A lone aromatic ring, a tyrosine on a strand with leucines nearby, marks this site on small, acid-soluble spore protein H from Bacillaceae. The site also takes in a helix and neighbouring loops. Every structure and outcome here is computed, with no binding measurement behind it.

Target: MRQEVIIIDIQRAQEIMNATNKINVHYRGIPVYLQEVHTNTKTATILPLDELNNEQVVDLDGLFETGP

Starting antibody Fv, numbered sequentially along each chain: VH: QVQLVQSGAEVKKPGSSVKVSCKASGGTFSSHGISWVRQAPGQGLEWMGGISPSEGITNYAQKFQGRVTITADESTSTAYMELSSLRSEDTAVYYCARTTGYSTGRAFDYWGRGTLVTVSS VL: DIQMTQSPSTLSASVGDRVTITCRASEGIVFAVAWYQQKPGKAPKLLIYKASILQSGVPSRFSGSRSGTEFTLTISSLQPDDFATYYCQQHYNNRPTFGGGTKVEIK

The two are predicted to dock like this:
């Protein structure tokens, strides 16, 4: 099974935040909920879906979008 | 500090339209979303839609899709909500509210005082 | 849309009582729940966001919690200022929805 990943830039992160459909986002191979995008620092606040109490602020370039 | 000042109360006839304004001050307009929430007399809160001003992206509740138009003017830090084809059931207080970020789907940390729109014959 | 089922719709209580209000989401929403207080003739006021984080200036007698898709607002010792209507709201996606509200009345 081929796995496609798409790097998330600032504009795509904002589109994901405003999308009405589910968009799968990963950080270091872990599915995450994209809680907030910080455009001035190019970071995002995420919640790992396997560890909901571990809110993190990460660089946007560490985030990847995966296909269905 | 952050204030959302809404336009005044309106009395409208069925079939007409209303446009309510919401001027933001005391914060960065482009870094926060603005949503519109209405409340009919004696009823609960109902989200209508919102706008992310920096992206120009709008999202609408399905119930209002096609009747509501939400816009923003960054130069005046003002958001607008226009509701068309008014019915008596649209009589409500219409609030604007600021999101905690630029997205339309966040918590609402600051609210306007509300604009009463009365629709009657 | 994600439905937020809030209960009870009305609650009678005395000053000093512990008050608990519940919202259930129709699907998993992580911690994306806010709670609001509204008094007659006034706009809602944000109390809690991300299920359990108190907004600045909110008294510590208010707390929020999550168990799966069930979210709870607790007032540990009800004060006269707390007689109001309370709403939960999900902000998990870009179509936020509110619970039906809970009116807290004096017994």
């Amino acid at each position: 099974m081929r796995q496609e990943v798409i790097i998330i830039d600032i504009q795509r992160a904002q589109e994901i935040m405003n999308a009405t459909n589910k968009i799968n986002v990963h950080y270091r191979g872990i599915p995450v909920y994209l809680q907030e995008v910080h455009t001035n620092t190019k970071t995002a606040t995420i919640l790992p879906l396997d560890e909901l109490n571990n809110e993190q602020v990460v660089d946007l370039d560490g985030l990847f979008e995966t296909g269905p | 500090q952050v204030q959302l000042v809404q336009s005044g109360a309106e009395v409208k006839k069925p079939g007409s339209s209303v446009k309510v304004s919401c001027k933001a001050s005391g914060g960065t307009f482009s870094s926060h979303g603005i949503s519109w929430v209405r409340q009919a007399p004696g009823q609960g809160l109902e989200w209508m839609g919102g706008i992310s001003p920096s992206e120009g992206i709008t999202n609408y509740a399905q119930k209002f899709q096609g009747r509501v138009t939400i816009t923003a003017d960054e130069s005046t830090s003002t958001a607008y909500m226009e509701l068309s084809s008014l019915r008596s059931e649209d009589t409500a207080v219409y609030y604007c509210a600021r999101t905690t970020g630029y997205s339309t789907g966040r918590a609402f940390d600051y609210w306007g005082r509300g604009t009463l729109v009365t629709v009657s014959s | 849309d994600i439905q937020m089922t809030q209960s009870p719709s009305t609650l009678s209580a005395s000053v000093g009582d512990r008050v608990t209000i519940t919202c259930r989401a129709s699907e998993g929403i992580v911690f994306a729940v806010a709670w609001y207080q509204q008094k007659p003739g006034k706009a809602p006021k944000l109390l809690i966001y991300k299920a359990s984080i108190l907004q600045s200036g909110v008294p510590s007698r208010f707390s929020g919690s999550r168990s799966g898709t069930e979210f709870t607002l607790t007032i540990s010792s009800l004060q006269p200022d707390d007689f109001a209507t309370y709403y939960c709201q999900q902000h998990y996606n870009n179509r936020p929805t509110f619970g039906g509200g809970t009116k807290v009345e004096i017994k």

Q: Heavy-chain Tyr102, in CDR-H3, rests against target Gln14, Met17 and Val37. What does Tyr102Arg do?

A: It scores below the starting design, our running best, and yields no reliable pose. Losing the ring's packing may be costly in these surroundings.

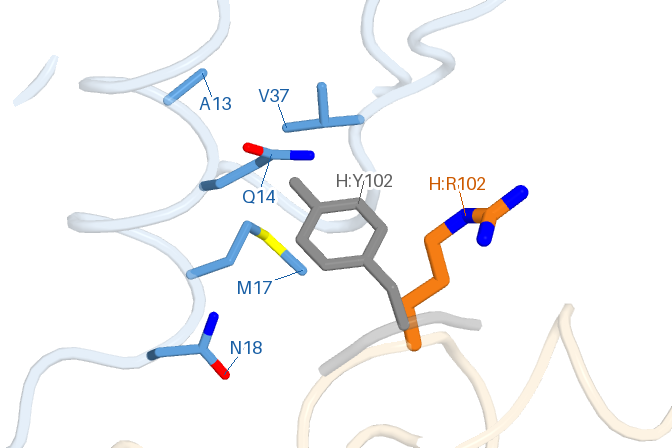
Heavy-chain Tyr102Arg near target Gln14, Met17 and Val37, with the old side chain gray, the new one orange and target residues blue. Dashes in these pictures mark polar contacts in a single prediction; the discussion ignores those that don't recur across predictions.

Q: Light-chain Val30, in CDR-L1, touches target Tyr33, Leu47 and Leu52. What about Val30Leu?

A: This is expected to hurt. Leucine keeps the hydrophobic character, and without a trustworthy pose the cause is unclear.

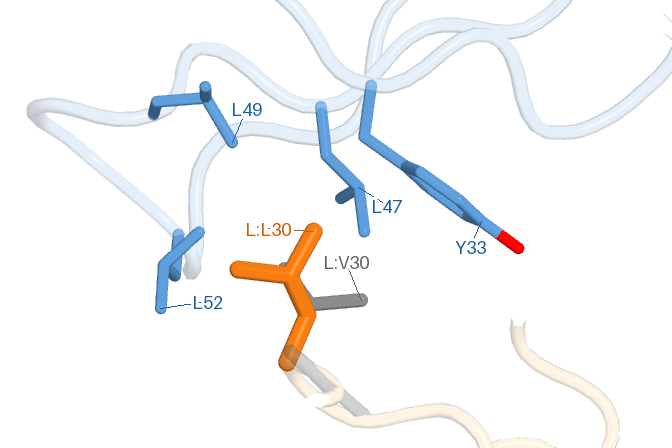
Light-chain Val30Leu, overlaid on the earlier pose, near target Tyr33, Leu47, Leu49 and Leu52.

Q: Light-chain Ala32 only grazes target Tyr33. How does the longer side chain of Ala32Met fare?

A: The variant scores below the running best. Its placement is too uncertain to explain why.

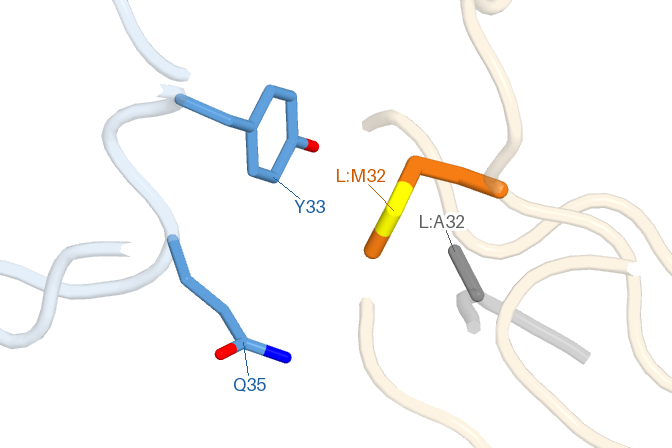
Light-chain Ala32Met beside target Tyr33 and Gln35.

Q: Heavy-chain Asn59 and Arg106 hydrogen-bond to the backbone of target Asn18 and Gln35 respectively, while Tyr102 meets target Gln14, Met17 and Val37. What follows from Asn59Pro/Tyr102Ile/Arg106Tyr?

A: The combination is expected to hurt, and no dependable pose emerges. Proline cannot donate asparagine's hydrogen bond, but any of the changes could be responsible.

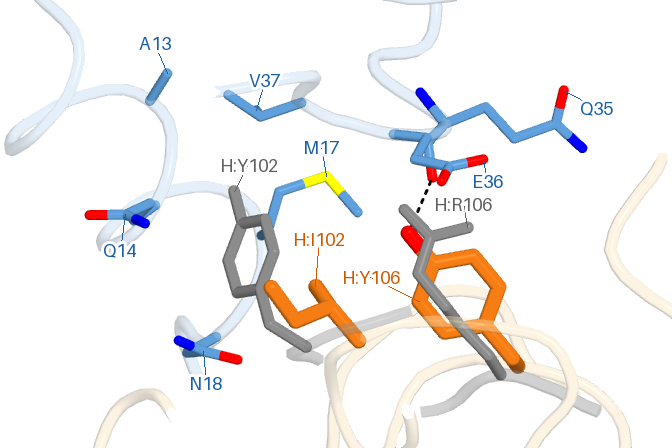
Heavy-chain Arg106Tyr and Tyr102Ile near target Gln14, Met17, Gln35 and Val37.

Q: Heavy-chain Glu55, in CDR-H2, lies against target Gln14 and hydrogen-bonds to it. What happens with Glu55Ser?

A: It scores about level, so the starting design stays. Serine just brushes target Asn18, while light-chain Phe31 picks up target Leu47, perhaps offsetting the loss.

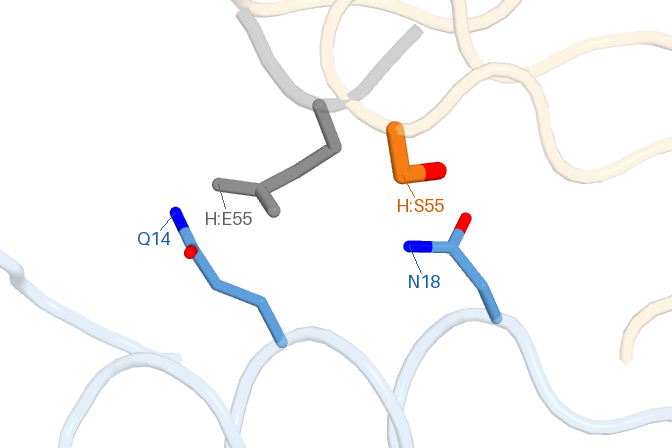
Heavy-chain Glu55Ser beside target Gln14 and Asn18.

Q: Light-chain Asn94, in CDR-L3, touches target Asn18 and hydrogen-bonds to the backbone from Met17 to Ala19. Heavy-chain Tyr102 and light-chain Val30 sit as before. What if heavy-chain Tyr102Arg joins light-chain Val30Leu/Asn94Ala?

A: Together they score above the running best and replace it. Arg102 forms a salt bridge with target Glu36 and hydrogen bonds involving the Glu36–Val37 stretch. Leu30 meets target Tyr33 and Leu49, while Ala94 touches target Asn18 and bonds backbone to backbone with Ala19.

Two of these changes hurt alone, so they seem to depend on their company. The smaller residue at 94 may let the loops settle differently, though it is never tested separately.

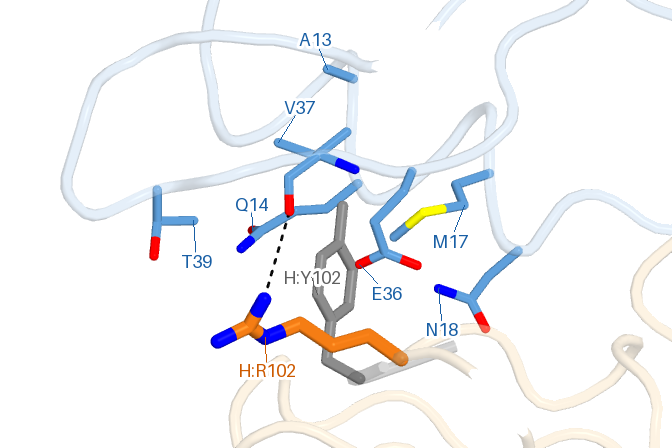
Heavy-chain Tyr102Arg near target Met17, Glu36, Val37 and Thr39.

Q: Light-chain Ala32 now has no lasting target contact. What does Ala32Met do here?

A: It is expected to help, and joins the running best. Methionine lies against target Tyr33, and heavy-chain Ile57 gains target Gln14. A flexible, sulfur-bearing chain suits an aromatic ring, but this one apparently needs the revised interface to fit.

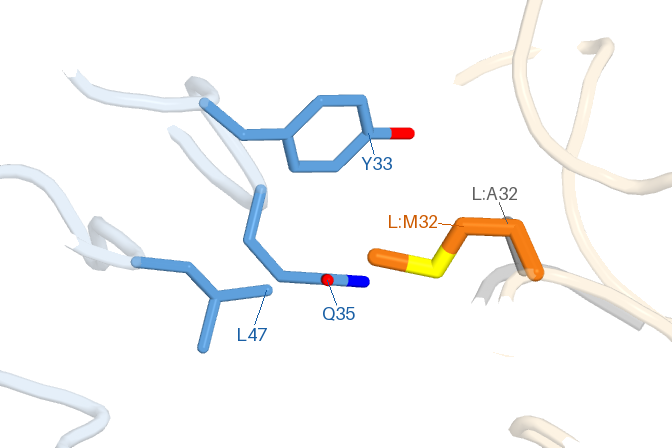
Light-chain Ala32Met near target Tyr33, Gln35 and Leu47.

Q: Heavy-chain Thr104 bonds through its backbone to target Asn18, and Arg106 hydrogen-bonds to target Tyr33 and the Leu34–Gln35 backbone. Light-chain Tyr92 packs against target Tyr33 and bonds to it through its own backbone. How does heavy-chain Thr104Gln/Arg106Thr with light-chain Tyr92Gln fare?

A: It scores far below the running best, with no credible pose. Removing both arginine's reach and tyrosine's ring plausibly undermines the hold around target Tyr33.

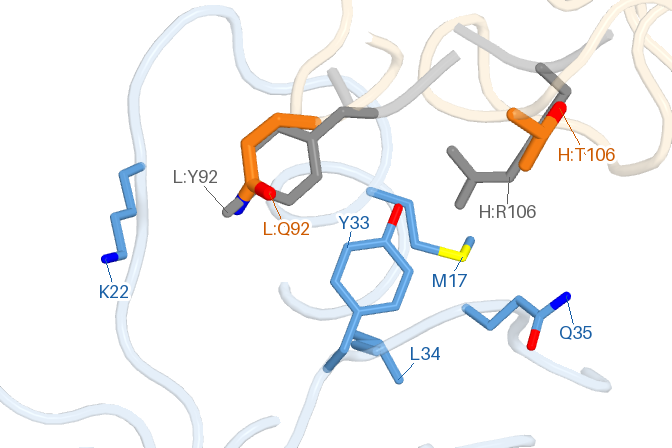
Heavy-chain Arg106Thr and light-chain Tyr92Gln around target Tyr33, Leu34 and Gln35.

Q: Heavy-chain Glu55 now touches target Gln14 and bonds to Asn18, while Ser103 contacts target Met17 and bonds to its backbone. Light-chain Leu30 spans target Tyr33, Leu49 and Leu52. What about heavy-chain Glu55Asn/Ser103Tyr with light-chain Leu30Ile?

A: This set is expected to hurt. Asn55 hardly reaches the target, Tyr103 lacks serine's hydrogen bond, and Ile30 misses target Leu49. Heavy-chain Arg102 also loses bonds to the target strand, so the cost may be shared.

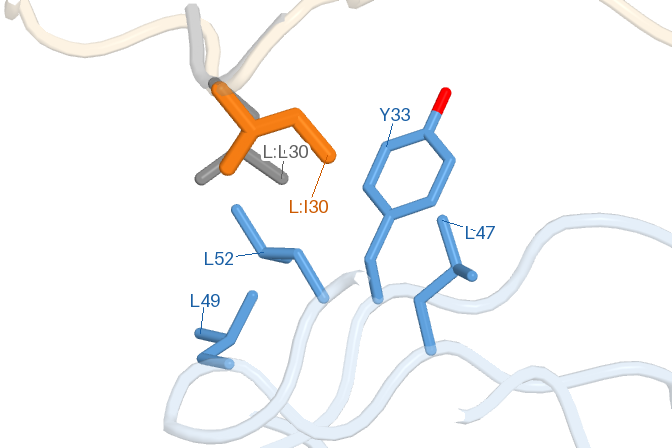
Light-chain Leu30Ile among target Tyr33, Leu47, Leu49 and Leu52.

Q: And heavy-chain Ser103Tyr alone, replacing the serine that touches and bonds to target Met17?

A: It too scores below the running best. Tyrosine still touches target Met17 but bonds to the Val37 backbone instead, and heavy-chain Glu55, Ile57 and Arg102 each lose contacts. The bulky ring probably displaces its neighbours.

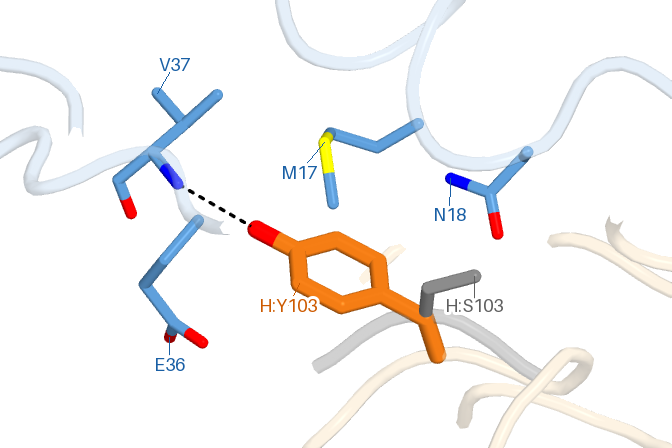
Heavy-chain Ser103Tyr near target Met17, Asn18, Glu36 and Val37.

Q: With heavy-chain Glu55 against target Gln14 and bonded to Asn18, what does Glu55Ser do now?

A: The variant scores above the running best and takes its place. Ser55 still touches target Gln14. Heavy-chain Ser54 gains a hydrogen bond to that glutamine, Ile57 shifts to target Glu15, and the Arg102 backbone bonds to target Asn18, although light-chain bonds to target Ala19 and Thr20 disappear. A small side chain may let CDR-H2 nestle against the helix in this arrangement, a benefit not seen in the starting design.

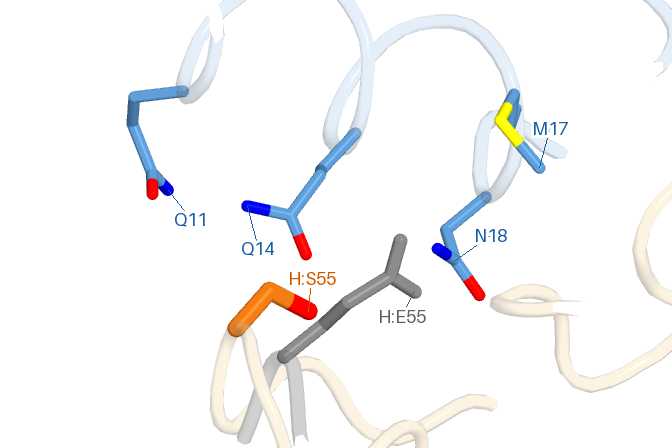
Heavy-chain Glu55Ser near target Gln14, Met17 and Asn18.

Q: Heavy-chain Ser55 touches target Gln14, light-chain Leu30 covers target Tyr33, Leu49 and Leu52, and light-chain Met32 meets target Tyr33. What comes of heavy-chain Ser55Glu with light-chain Leu30Val/Met32Leu?

A: These are expected to hurt greatly. Glu55 bonds to target Gln14, but heavy-chain Ser54 no longer does. Val30 keeps only target Leu49, while Leu32 still meets target Tyr33. Thinner hydrophobic coverage and an unsettled CDR-H2 may both contribute.

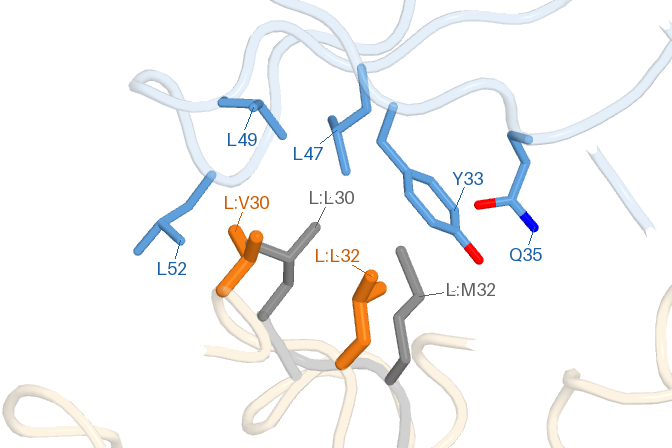
Light-chain Leu30Val/Met32Leu near target Tyr33, Leu47, Leu49 and Leu52.

Q: Heavy-chain Ser54 bonds to target Gln14, Arg102 bonds to target Asn18, Glu36, Val37 and Thr39, and light-chain Tyr92 holds target Tyr33. What about heavy-chain Ser54Thr/Arg102Pro with light-chain Tyr92Asp?

A: The result scores far below the running best. Thr54 merely skims target Gln14. Pro102 touches target Met17 and Glu36 and keeps the Asn18 bond, but loses those along the strand. Asp92 trades target Tyr33 for a salt bridge with Lys22, which seems insufficient to cover the combined losses.

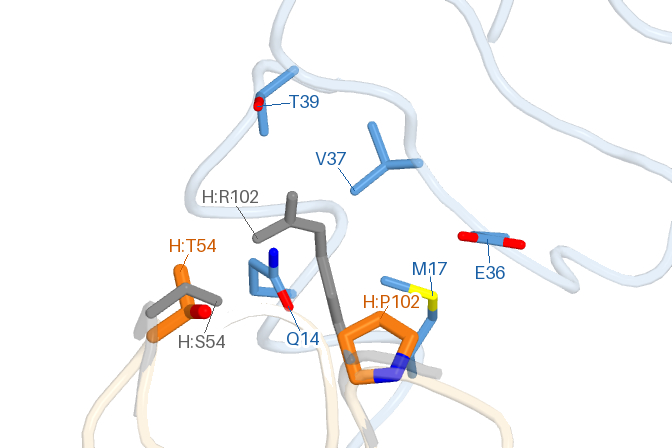
Heavy-chain Arg102Pro and Ser54Thr near target Gln14, Met17, Glu36, Val37 and Thr39.

Q: Light-chain Ala94 rests on target Asn18. How does Ala94Thr compare?

A: It is expected to hurt. Threonine adds packing on target Ala19 and a bond to its backbone, yet light-chain Arg95 loses target Thr20. A branched side chain may push the loop out of position.

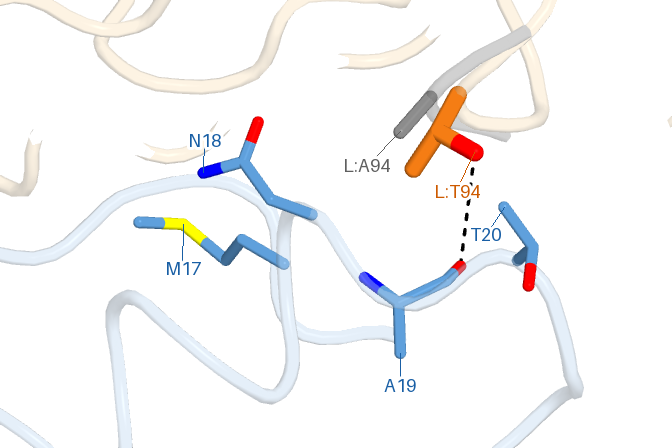
Light-chain Ala94Thr beside target Asn18, Ala19 and Thr20.

Q: Heavy-chain Gly101 grazes target Glu36, and the Thr104 backbone bonds to target Asn18. Light-chain Phe31 covers target Leu47 and Leu52. What does heavy-chain Gly101Arg/Thr104Ser with light-chain Phe31Val do?

A: This variant scores far below the running best. Arg101 gains no salt bridge, Ser104 drops the Asn18 bond, and Val31 reaches only target Leu52. Heavy-chain Ser54 and Arg102 lose bonds too. Replacing glycine may reshape CDR-H3, but the effects cannot be separated.

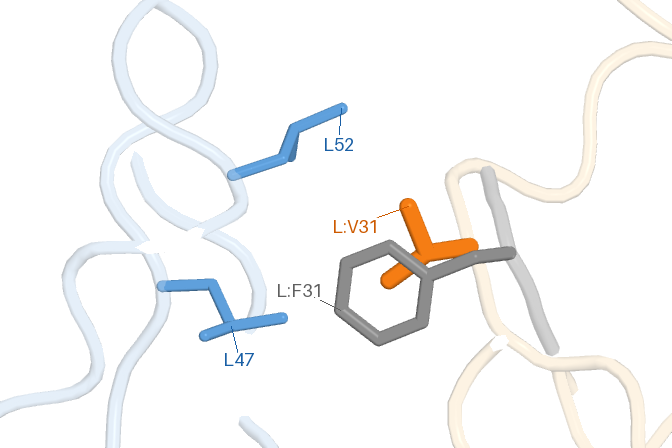
Light-chain Phe31Val beside target Leu47 and Leu52.

Q: Where light-chain Ala94 meets target Asn18, what about Ala94Val?

A: A large drop is predicted, and the pose is unresolved. Valine branches like threonine but cannot hydrogen-bond through its side chain, which may make crowding harder to tolerate.

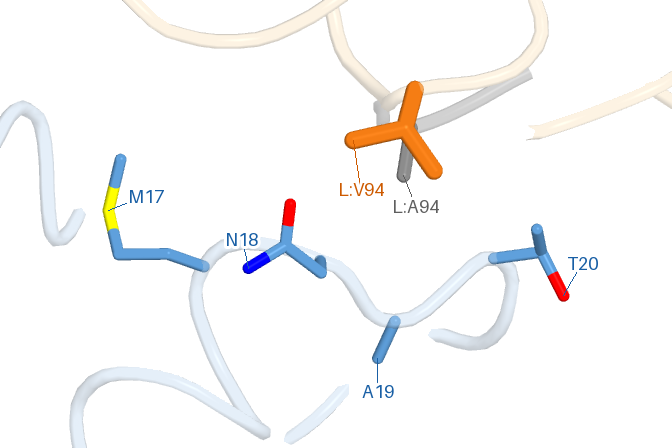
Light-chain Ala94Val near target Asn18, Ala19 and Thr20.

The best design carries heavy-chain Glu55Ser/Tyr102Arg and light-chain Val30Leu/Ala32Met/Asn94Ala. It scores far above the start, with a confidently modelled interface.

Final sequence: VH: QVQLVQSGAEVKKPGSSVKVSCKASGGTFSSHGISWVRQAPGQGLEWMGGISPSSGITNYAQKFQGRVTITADESTSTAYMELSSLRSEDTAVYYCARTTGRSTGRAFDYWGRGTLVTVSS VL: DIQMTQSPSTLSASVGDRVTITCRASEGILFMVAWYQQKPGKAPKLLIYKASILQSGVPSRFSGSRSGTEFTLTISSLQPDDFATYYCQQHYNARPTFGGGTKVEIK

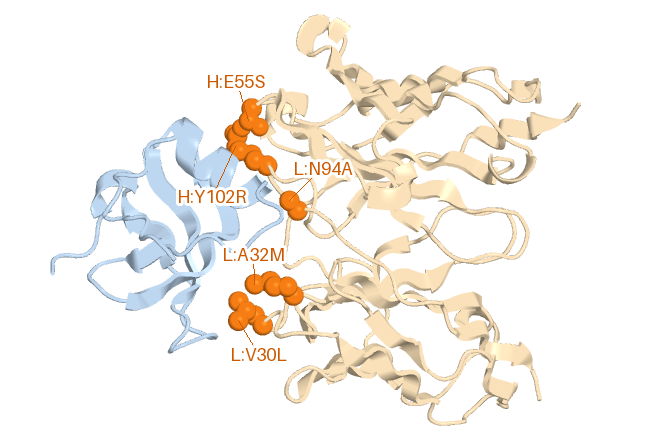
The final complex, with the target pale blue, the binder pale orange and changed side chains as orange spheres.

For this target, the predictions favor hydrophobic cover over Tyr33, Leu47, Leu49 and Leu52, supplied by light-chain Leu30, Phe31, Met32 and Tyr92. Along the target strand from Tyr33 through Val37 and on to Thr39, they favor long hydrogen-bond donors, heavy-chain Arg102 and Arg106. Beside the helix bearing target Gln14, Met17 and Asn18, they favor small residues: serines at heavy-chain 54, 55 and 103, and alanine at light-chain 94. Heavy-chain Asn59 and Thr104 also bond to target Asn18, and light-chain Lys50 pairs with target Glu55.

The predictions argue against a bulky ring at heavy-chain 103, threonine or valine at light-chain 94, and combinations that strip away the arginines or aromatic packing. These preferences belong together, since heavy-chain Arg102 and light-chain Leu30 and Met32 each hurt when placed alone in the starting design.